The target is a DUF3253 domain-containing protein from Alphaproteobacteria, possibly just one domain of the full protein. The site combines a helix near its N-terminus with nearby loops, and the binder is a nanobody (VHH).

Target sequence: MTDPRAATLSLLAHRAPEATICPSEVARAISPDWRGAMPAVHFAIDGLVRDGLVRLSWKGQRLATRSGPYRIGHPDED

Starting nanobody: QVQLQESGGGLVQPGGSLRLSCAASGFTISGYVLGWFRQAPGKEREFVAASNSVIGSTNYADSVKGRFTISTDNAKNTVYLQMNSLNSGDTAVYYCAAGLYFIRNVRRPSDYKYWGQGTQVTVSS

Modelled complex:
Amino acid sequence: MTDPRAATLSLLAHRAPEATICPSEVARAISPDWRGAMPAVHFAIDGLVRDGLVRLSWKGQRLATRSGPYRIGHPDED
Amino acid sequence: QVQLQESGGGLVQPGGSLRLSCAASGFTISGYVLGWFRQAPGKEREFVAASNSVIGSTNYADSVKGRFTISTDNAKNTVYLQMNSLNSGDTAVYYCAAGLYFIRNVRRPSDYKYWGQGTQVTVSS
């Protein structure tokens, strides 16, 4: 599996509603060279945010856009 | 902004076939569980079929297994319900629904976020 969008959604689909994952977890799921996969993961995550399918946070604070470290979670249900 | 619009309902003879379509706008169906529900007069809304392409699963109510097939066309942002071997028990208003990829019970209407207006299917003798 090498599609970072699909990998992100699959990982989150198997987690509790409040759980988050880091982008390196996605990269490791799609490539043995996870560091090389990070740019593609970041790009895919930006698309998922735009589509309303994931939410980004850092240290418990919601992020509107990706500009530094982040975690990926389920979108807001409210 | 978000809409689901069913079409393809109508009158059909027993043993006949019908294909329902549900066109989505305002969101991309590939990140959602797509479901079909139905409600006959005087009855509670019941689950018919659901597809979760994120986890690669489909689910059917026992009463429709082997007769109905749910499918999607991501290019058209549309989900379908192919209904074969129809009988009078299939007469109902059919609703299309969408829930996020992580909903826990695809058979439970309350887990679905978006709903269509419904299309009538009538199976007459």
């Amino acid at each position: 599996m090498t599609d970072p969008r699909a990998a992100t959604l699959s990982l989150l689909a198997h987690r509790a509603p409040e759980a988050t994952i880091c982008p390196s977890e996605v990269a490791r799921a799609i490539s043995p060279d996870w560091r090389g996969a990070m740019p593609a993961v970041h790009f895919a995550i930006d698309g998922l945010v735009r589509d309303g399918l994931v939410r980004l946070s850092w240290k418990g604070q919601r992020l509107a856009t990706r500009s530094g470290p982040y975690r990926i979670g389920h979108p807001d249900e409210d | 902004q978000v809409q689901l619009q069913e079409s393809g309902g109508g009158l059909v003879q027993p043993g006949g076939s019908l294909r329902l379509s549900c066109a989505a706008s305002g969101f991309t169906i590939s990140g959602y569980v797509l479901g079909w529900f139905r409600q006959a007069p005087g009855k509670e809304r019941e689950f018919v079929a659901a597809s979760n392409s994120v986890i690669g699963s489909t689910n059917y109510a026992d009463s429709v297994k082997g007769r109905f097939t749910i499918s999607t066309d991501n290019a058209k942002n549309t989900v379908y319900l192919q209904m074969n071997s129809l009988n009078s028990g299939d007469t109902a208003v059919y609703y299309c629904a969408a829930g996020l990829y992580f909903i826990r019970n695809v058979r439970r209407p309350s887990d679905y976020k978006y709903w269509g207006q419904g299309t009538q299917v009538t199976v007459s003798s």

Residues are numbered sequentially along each chain, not by an antibody scheme. All structures and binding effects here are computed, and none is measured in a laboratory.

At the start, the binder's Tyr32 in CDR1 rests on target Leu53, while its Val54 and Ile55 in CDR2 meet target Leu9 and His14, respectively. In CDR3, Tyr101 lies against target Leu9, Leu12, Ala13, Leu53 and His74 and hydrogen-bonds to the Leu53 backbone. Its neighbour Phe102 covers target His74, Pro75 and Glu77. Each candidate is made from the best design so far, called the working design, and compared with it.

Is binding gained or reduced with G31N/L100I/Y101I?

Greatly reduced, according to the prediction. The binder's Gly31 and Leu100 only graze the target beforehand, whereas Tyr101 bridges its helix and loops. Isoleucine has neither tyrosine's ring nor its hydroxyl, which makes Y101I the likeliest cause. The edits come together, however, and the candidate has no reliable bound structure to inspect. The starting nanobody remains the working design.

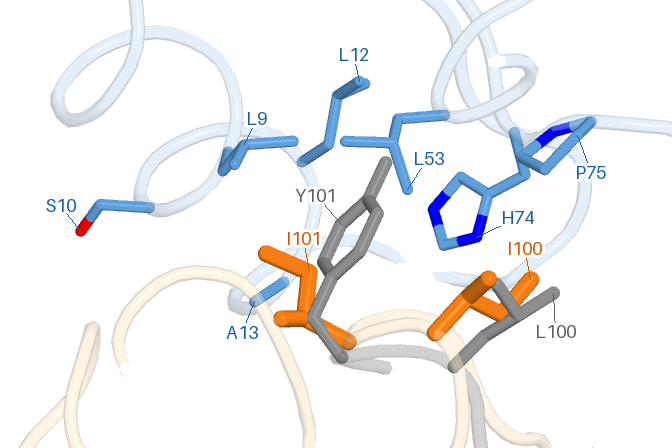
Y101I and L100I near target Leu9, Ala13, Leu53 and Pro75, with old side chains in gray, new ones in orange and target residues in blue. Throughout, dashed lines are the polar contacts of just the one model drawn; the description keeps to bonds found in a majority of the models.

Is Y32L/F102Y a neutral change as far as binding goes?

No, it is predicted to be highly detrimental, and it is dropped. Leucine replaces the ring resting on target Leu53, and tyrosine adds a hydroxyl to the ring beside target His74, Pro75 and Glu77. Either could spoil a close fit, but the candidate cannot be placed on the target with confidence.

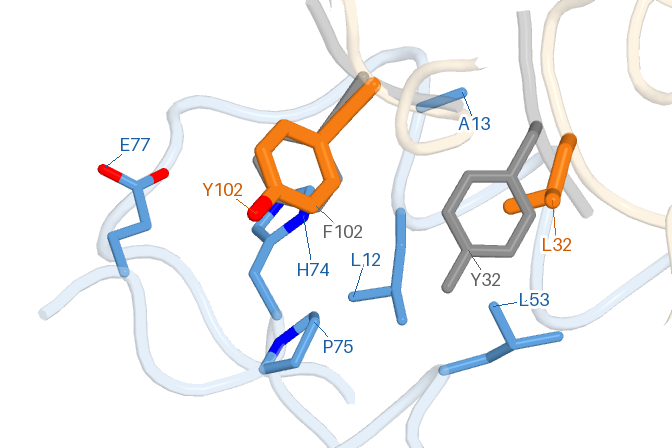
F102Y and Y32L with target Leu53, His74, Pro75 and Glu77.

Any binding benefit from G31R/F102R?

None. It is a large predicted liability, with no dependable binding arrangement, so the working design stands. Long, charged arginines replace a glycine close to target Leu9 and Leu53 and the ring over target Pro75. Target Glu77 might seem a good partner for Arg102, but any such attraction appears too small to offset the pair's cost.

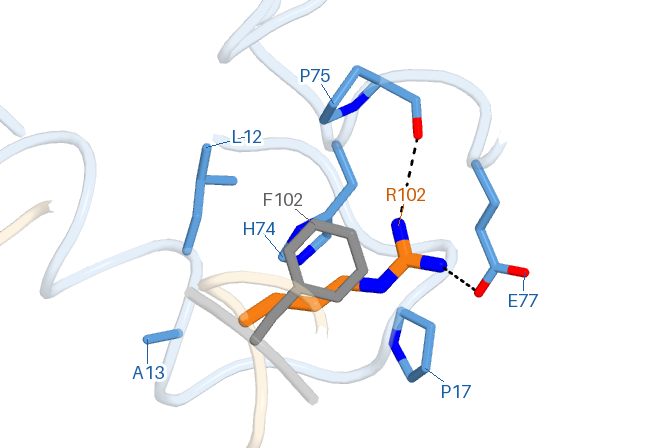
F102R beside target His74, Pro75 and Glu77.

Does G31W favour binding or disfavour it?

The prediction disfavours it, and glycine stays. The binder's Gly31 in CDR1 only brushes target Leu9 and Leu53, so a large hydrophobic ring could in principle add contact. Instead, no convincing complex emerges. The space may be too tight for tryptophan, or the loop may depend on glycine's backbone freedom.

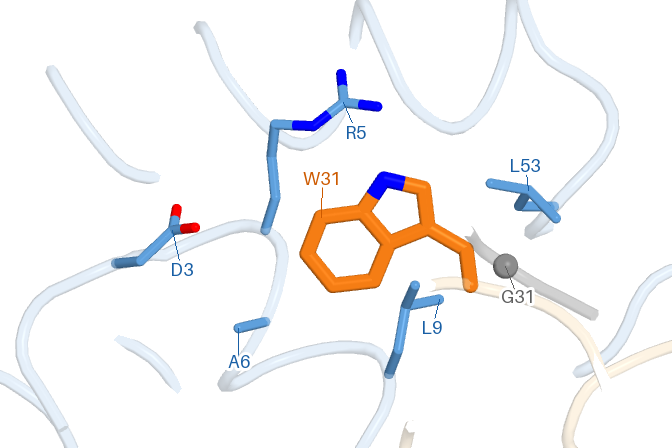
G31W with target Arg5, Ala6, Leu9 and Leu53.

I'm deciding whether to order S30Q/I55F. Does it bind better or worse than the working design?

Much worse; predicted binding drops sharply, and neither edit is kept. Beforehand, the binder's Ser30 lightly touches target Arg5, and its Ile55 leans on target His14. Both replacements are bigger and might crowd the helix, though the new contacts are too uncertain to show this.

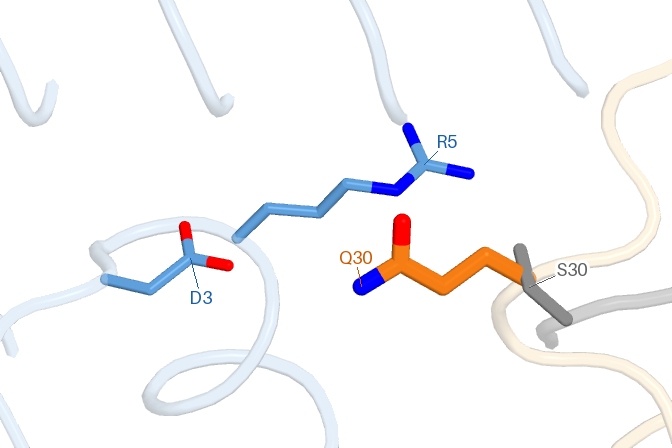
S30Q near target Asp3 and Arg5.

Assuming Y32F/S57T were built, would it beat the working design at binding the target?

Most likely, yes: predicted binding improves, and this becomes the working design. Without its hydroxyl, the binder's ring at 32 meets target Asp51 as well as Leu53. Binder residue 57 in CDR2 makes no lasting contact before or after.

Elsewhere, the backbones of binder Thr28 and Ser30 gain hydrogen bonds to target Arg5, and Thr28 also settles against it. Binder Tyr101 gives up contact with target Leu12 and Leu53, including its hydrogen bond. The grip seems to shift toward CDR1, although neither edit can be credited alone.

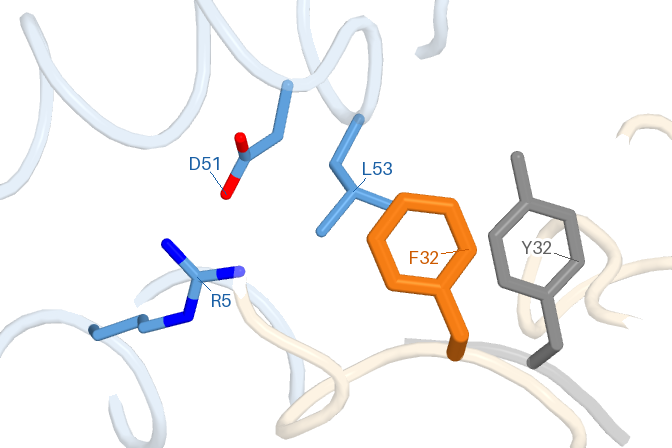
Y32F with target Arg5, Asp51 and Leu53.

Is binding gained or reduced with F27P/V54A/L100F?

Reduced in the prediction, so the edits are set aside. The binder's Pro27 sits more firmly against target Asp51, Ala54 still reaches target Leu9, and Phe100 keeps target Pro75 but loses Leu53. Binder Tyr101 recovers its earlier contacts, yet Thr28 lets go of target Arg5, and Phe32 of target Asp51. Those CDR1 losses may outweigh the recovery.

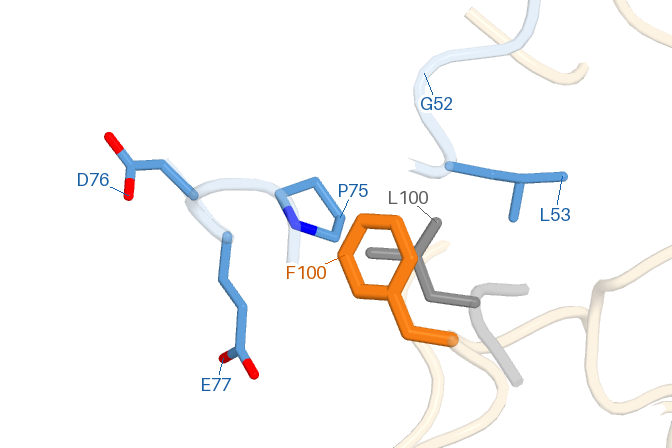
L100F with target Leu53, Pro75 and Glu77.

Is G26F/F27S neutral for binding?

No, it is computed to be detrimental, and the working design is unchanged. The binder's Ser27 gains a hydrogen bond to target Asp51, which Gly26 and Phe27 only skim, but Phe26 finds no stable partner. Again, binder Thr28 loses target Arg5 and binder Phe32 loses target Asp51. A new hydrogen bond apparently does not pay for disturbing the rest of CDR1.

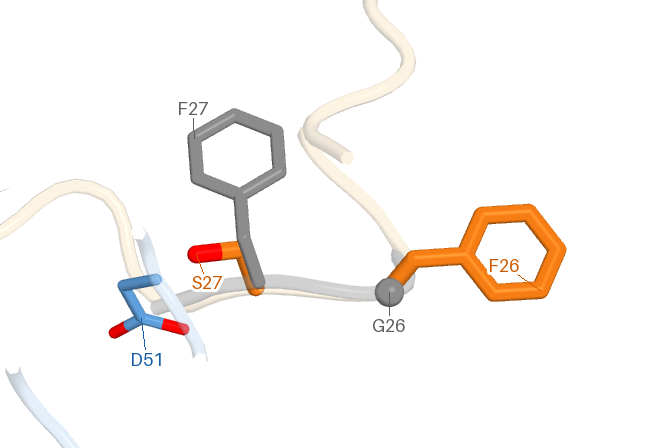
F27S and G26F beside target Asp51.

Any binding benefit from S30D/F32Y/D111S?

Yes, a predicted benefit, and all three edits enter the working design. The binder's Asp30 forms a salt bridge with target Arg5 in place of a backbone hydrogen bond. The restored Tyr32 keeps target Leu53 but leaves Asp51, and residue 111 in CDR3 has no persistent contact in either form.

Binder Thr28 trades its earlier hold on Arg5 for a different hydrogen bond. The binder's Val54 gains target Ser10 and Ile55 regains target His14, while Leu100 loses target Pro75. Pairing a carboxylate with the positive arginine is a plausible source of the gain, though S30D is not tested alone.

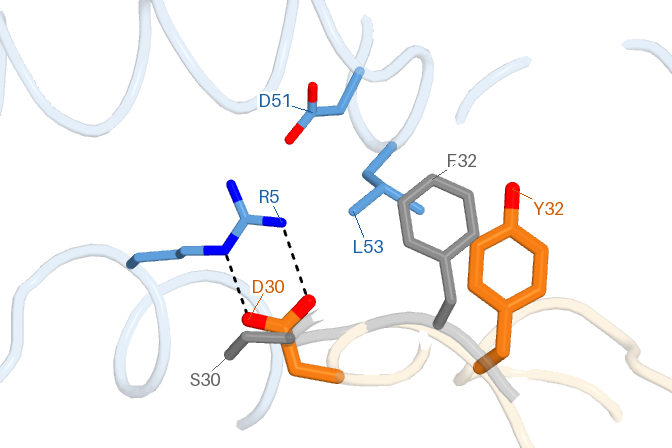
F32Y and S30D with target Arg5, Asp51 and Leu53.

Does Y101V/F102R favour binding or disfavour it?

It strongly disfavours modelled binding and is discarded. In the working design, Tyr101 again has its original contacts, including the hydrogen bond to target Leu53, and Phe102 lies over target His74 and Pro75. A short valine and a flexible, charged arginine probably cannot replace those broad rings, and no trustworthy complex results.

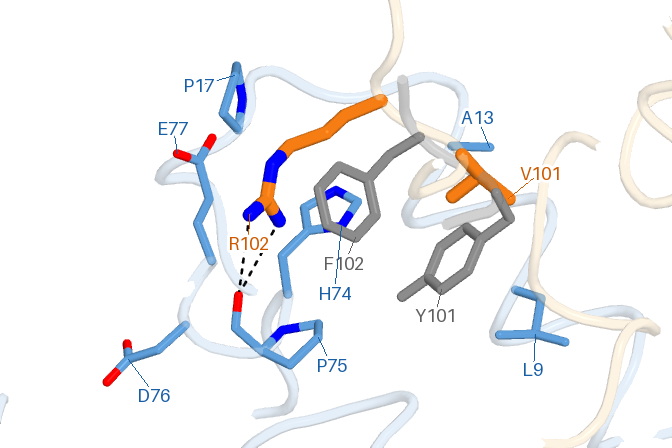
Y101V and F102R with target Leu9, Ala13, His74 and Pro75.

If I order G31A/Y32I, should I expect better or worse binding than from the working design?

Far worse, by the prediction, so it is not carried forward. The binder's Ala31 now rests against target Leu53, but Ile32 loses the tyrosine's contact with that leucine and finds no steady alternative. An added methyl group seems a poor exchange for an aromatic face, which also fits the earlier candidate containing Y32L.

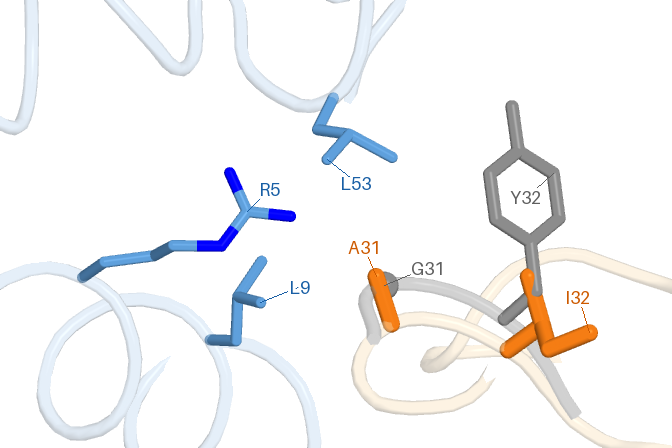
G31A and Y32I near target Arg5, Leu9 and Leu53.

Assuming V54P/Y101P/F102Y were built, would it outbind the working design?

Probably not; it is expected to fall far short and is left behind. Prolines replace the binder's Val54, which meets target Leu9 and Ser10, and its extensively engaged Tyr101, while the ring at 102 gains a hydroxyl. Proline restricts the backbone and could distort both loops, but with no credible bound structure the cause stays open.

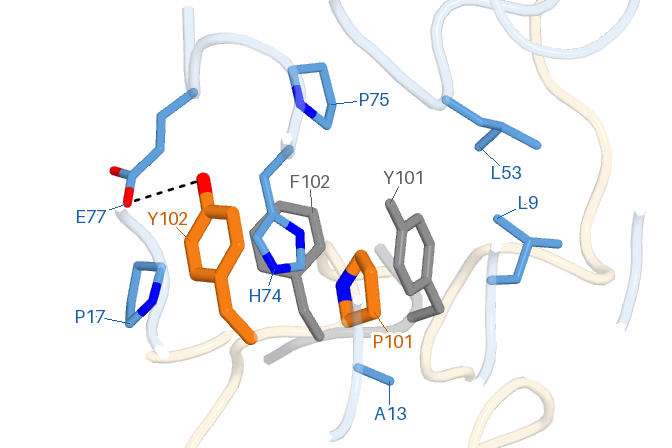
Y101P and F102Y with target Leu9, Leu53, His74 and Pro75.

Is binding gained or reduced with V54F?

Gained, the prediction says, and Phe54 joins the working design. This CDR2 residue stays against target Leu9, and its backbone now hydrogen-bonds to target Ser10, which valine simply lies against. As the only edit, it earns the credit. The larger hydrophobic side chain may cover the leucine better and seat the backbone more favourably along the helix.

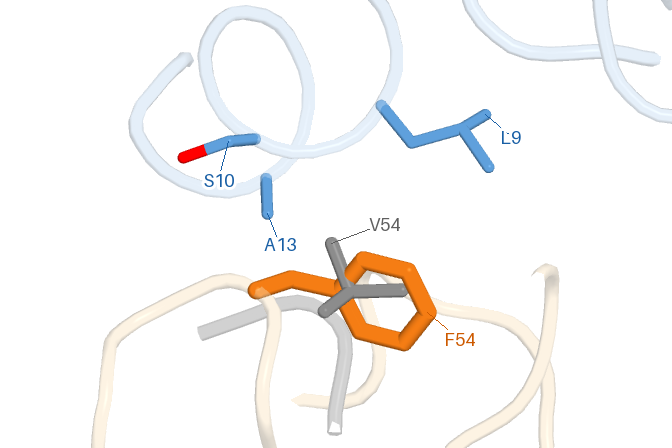
V54F beside target Leu9, Ser10 and Ala13.

Is Y101V a neutral change as far as binding goes?

No, its predicted effect is severely detrimental, and tyrosine stays. The binder's Val101 still reaches target Leu9 and Ala13 but loses Leu12, Leu53, His74 and the hydrogen bond to the Leu53 backbone. Binder Thr28 also loses its bond to target Arg5, and Phe102 its contact with target Glu77. New contacts from binder Leu100 to target Pro75 and binder Arg104 to target Pro17 do not compensate. Hydrophobicity without tyrosine's reach appears insufficient.

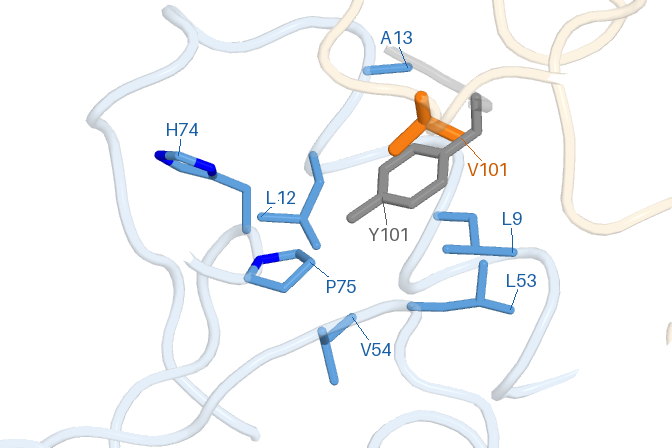
Y101V among target Leu9, Leu12, Ala13, Leu53 and His74.

Any binding benefit from Y101K/F102L?

None. It is a major liability in the calculation, and the working design holds. Lysine has length but would bring a charge among the target leucines around binder Tyr101. Leucine at 102 lacks the flat face that meets target His74, Pro75 and Glu77. Both explanations are inferences, since the candidate's position on the target is unresolved.

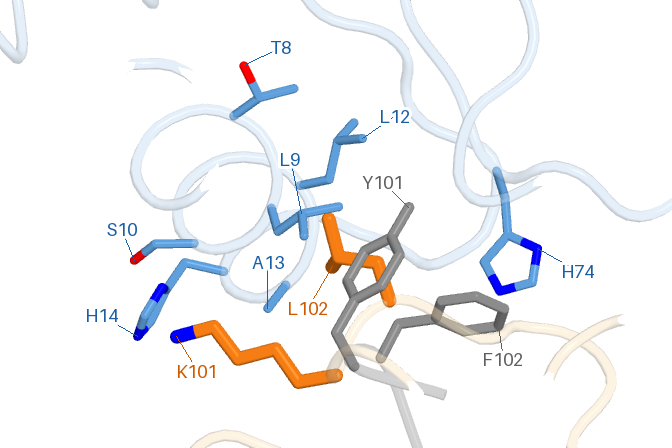
Y101K and F102L with target Leu9, Leu12, Ala13 and His74.

Does Y101S favour binding or disfavour it?

It heavily disfavours predicted binding and is not adopted. Serine keeps a hydroxyl, but is probably too short to span target Leu9, Leu12, Ala13 and His74 or reach the Leu53 backbone, and no well-defined complex appears. Together with Y101V, this suggests that neither a small polar group nor a small hydrophobic one can stand in for tyrosine.

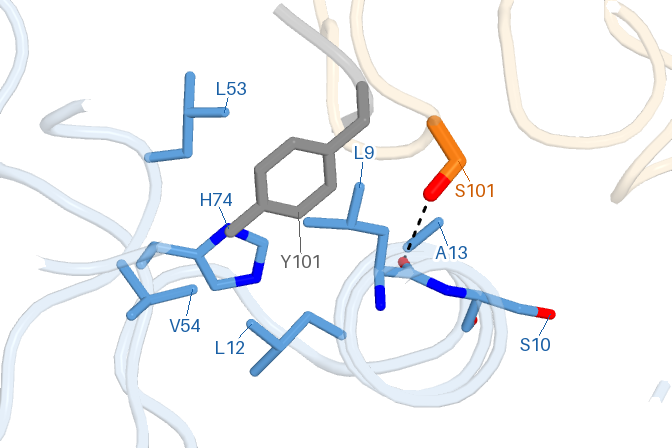
Y101S among target Leu9, Leu12, Ala13, Leu53 and His74.

Which design comes out best overall?

It is the one carrying S30D/V54F/S57T/D111S, with position 32 back at its original tyrosine. It is predicted to bind far better than the starting nanobody, and its interface is modelled with confidence.

Final sequence: QVQLQESGGGLVQPGGSLRLSCAASGFTIDGYVLGWFRQAPGKEREFVAASNSFIGTTNYADSVKGRFTISTDNAKNTVYLQMNSLNSGDTAVYYCAAGLYFIRNVRRPSSYKYWGQGTQVTVSS

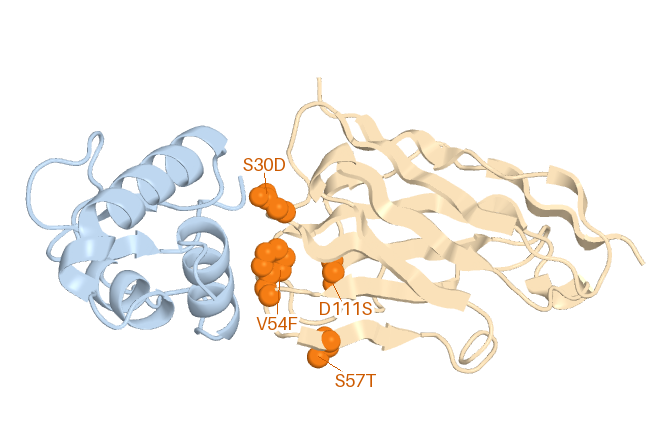
The whole final complex, with the target in pale blue, the binder in pale orange and side chains that differ from the start as orange spheres.

What does this target want from a binder?

The predictions favour aromatic side chains over the hydrophobic patch around target Leu9 and Leu53, with polar contacts at its edge. Binder Tyr101 is central, joining the helix to the loops and hydrogen-bonding to the Leu53 backbone. Beside it, Phe102 covers target His74, Pro75 and Glu77. Every candidate replacing either fares far worse, although Phe102 is never changed alone.

In CDR2, the predictions prefer phenylalanine to valine at 54, against target Leu9 and Ser10, with Ile55 retained against target His14. In CDR1, they favour an aromatic ring at 32 for target Leu53, glycine at 31, and the hydrogen-bonding Thr28 and acidic Asp30 for target Arg5. Binder Thr57 and Ser111 are carried along without evidence of a benefit of their own.

The predictions argue against small, charged or proline replacements for the CDR3 rings, bulk at binder position 31, and edits near the start of CDR1 that loosen its hold on target Arg5.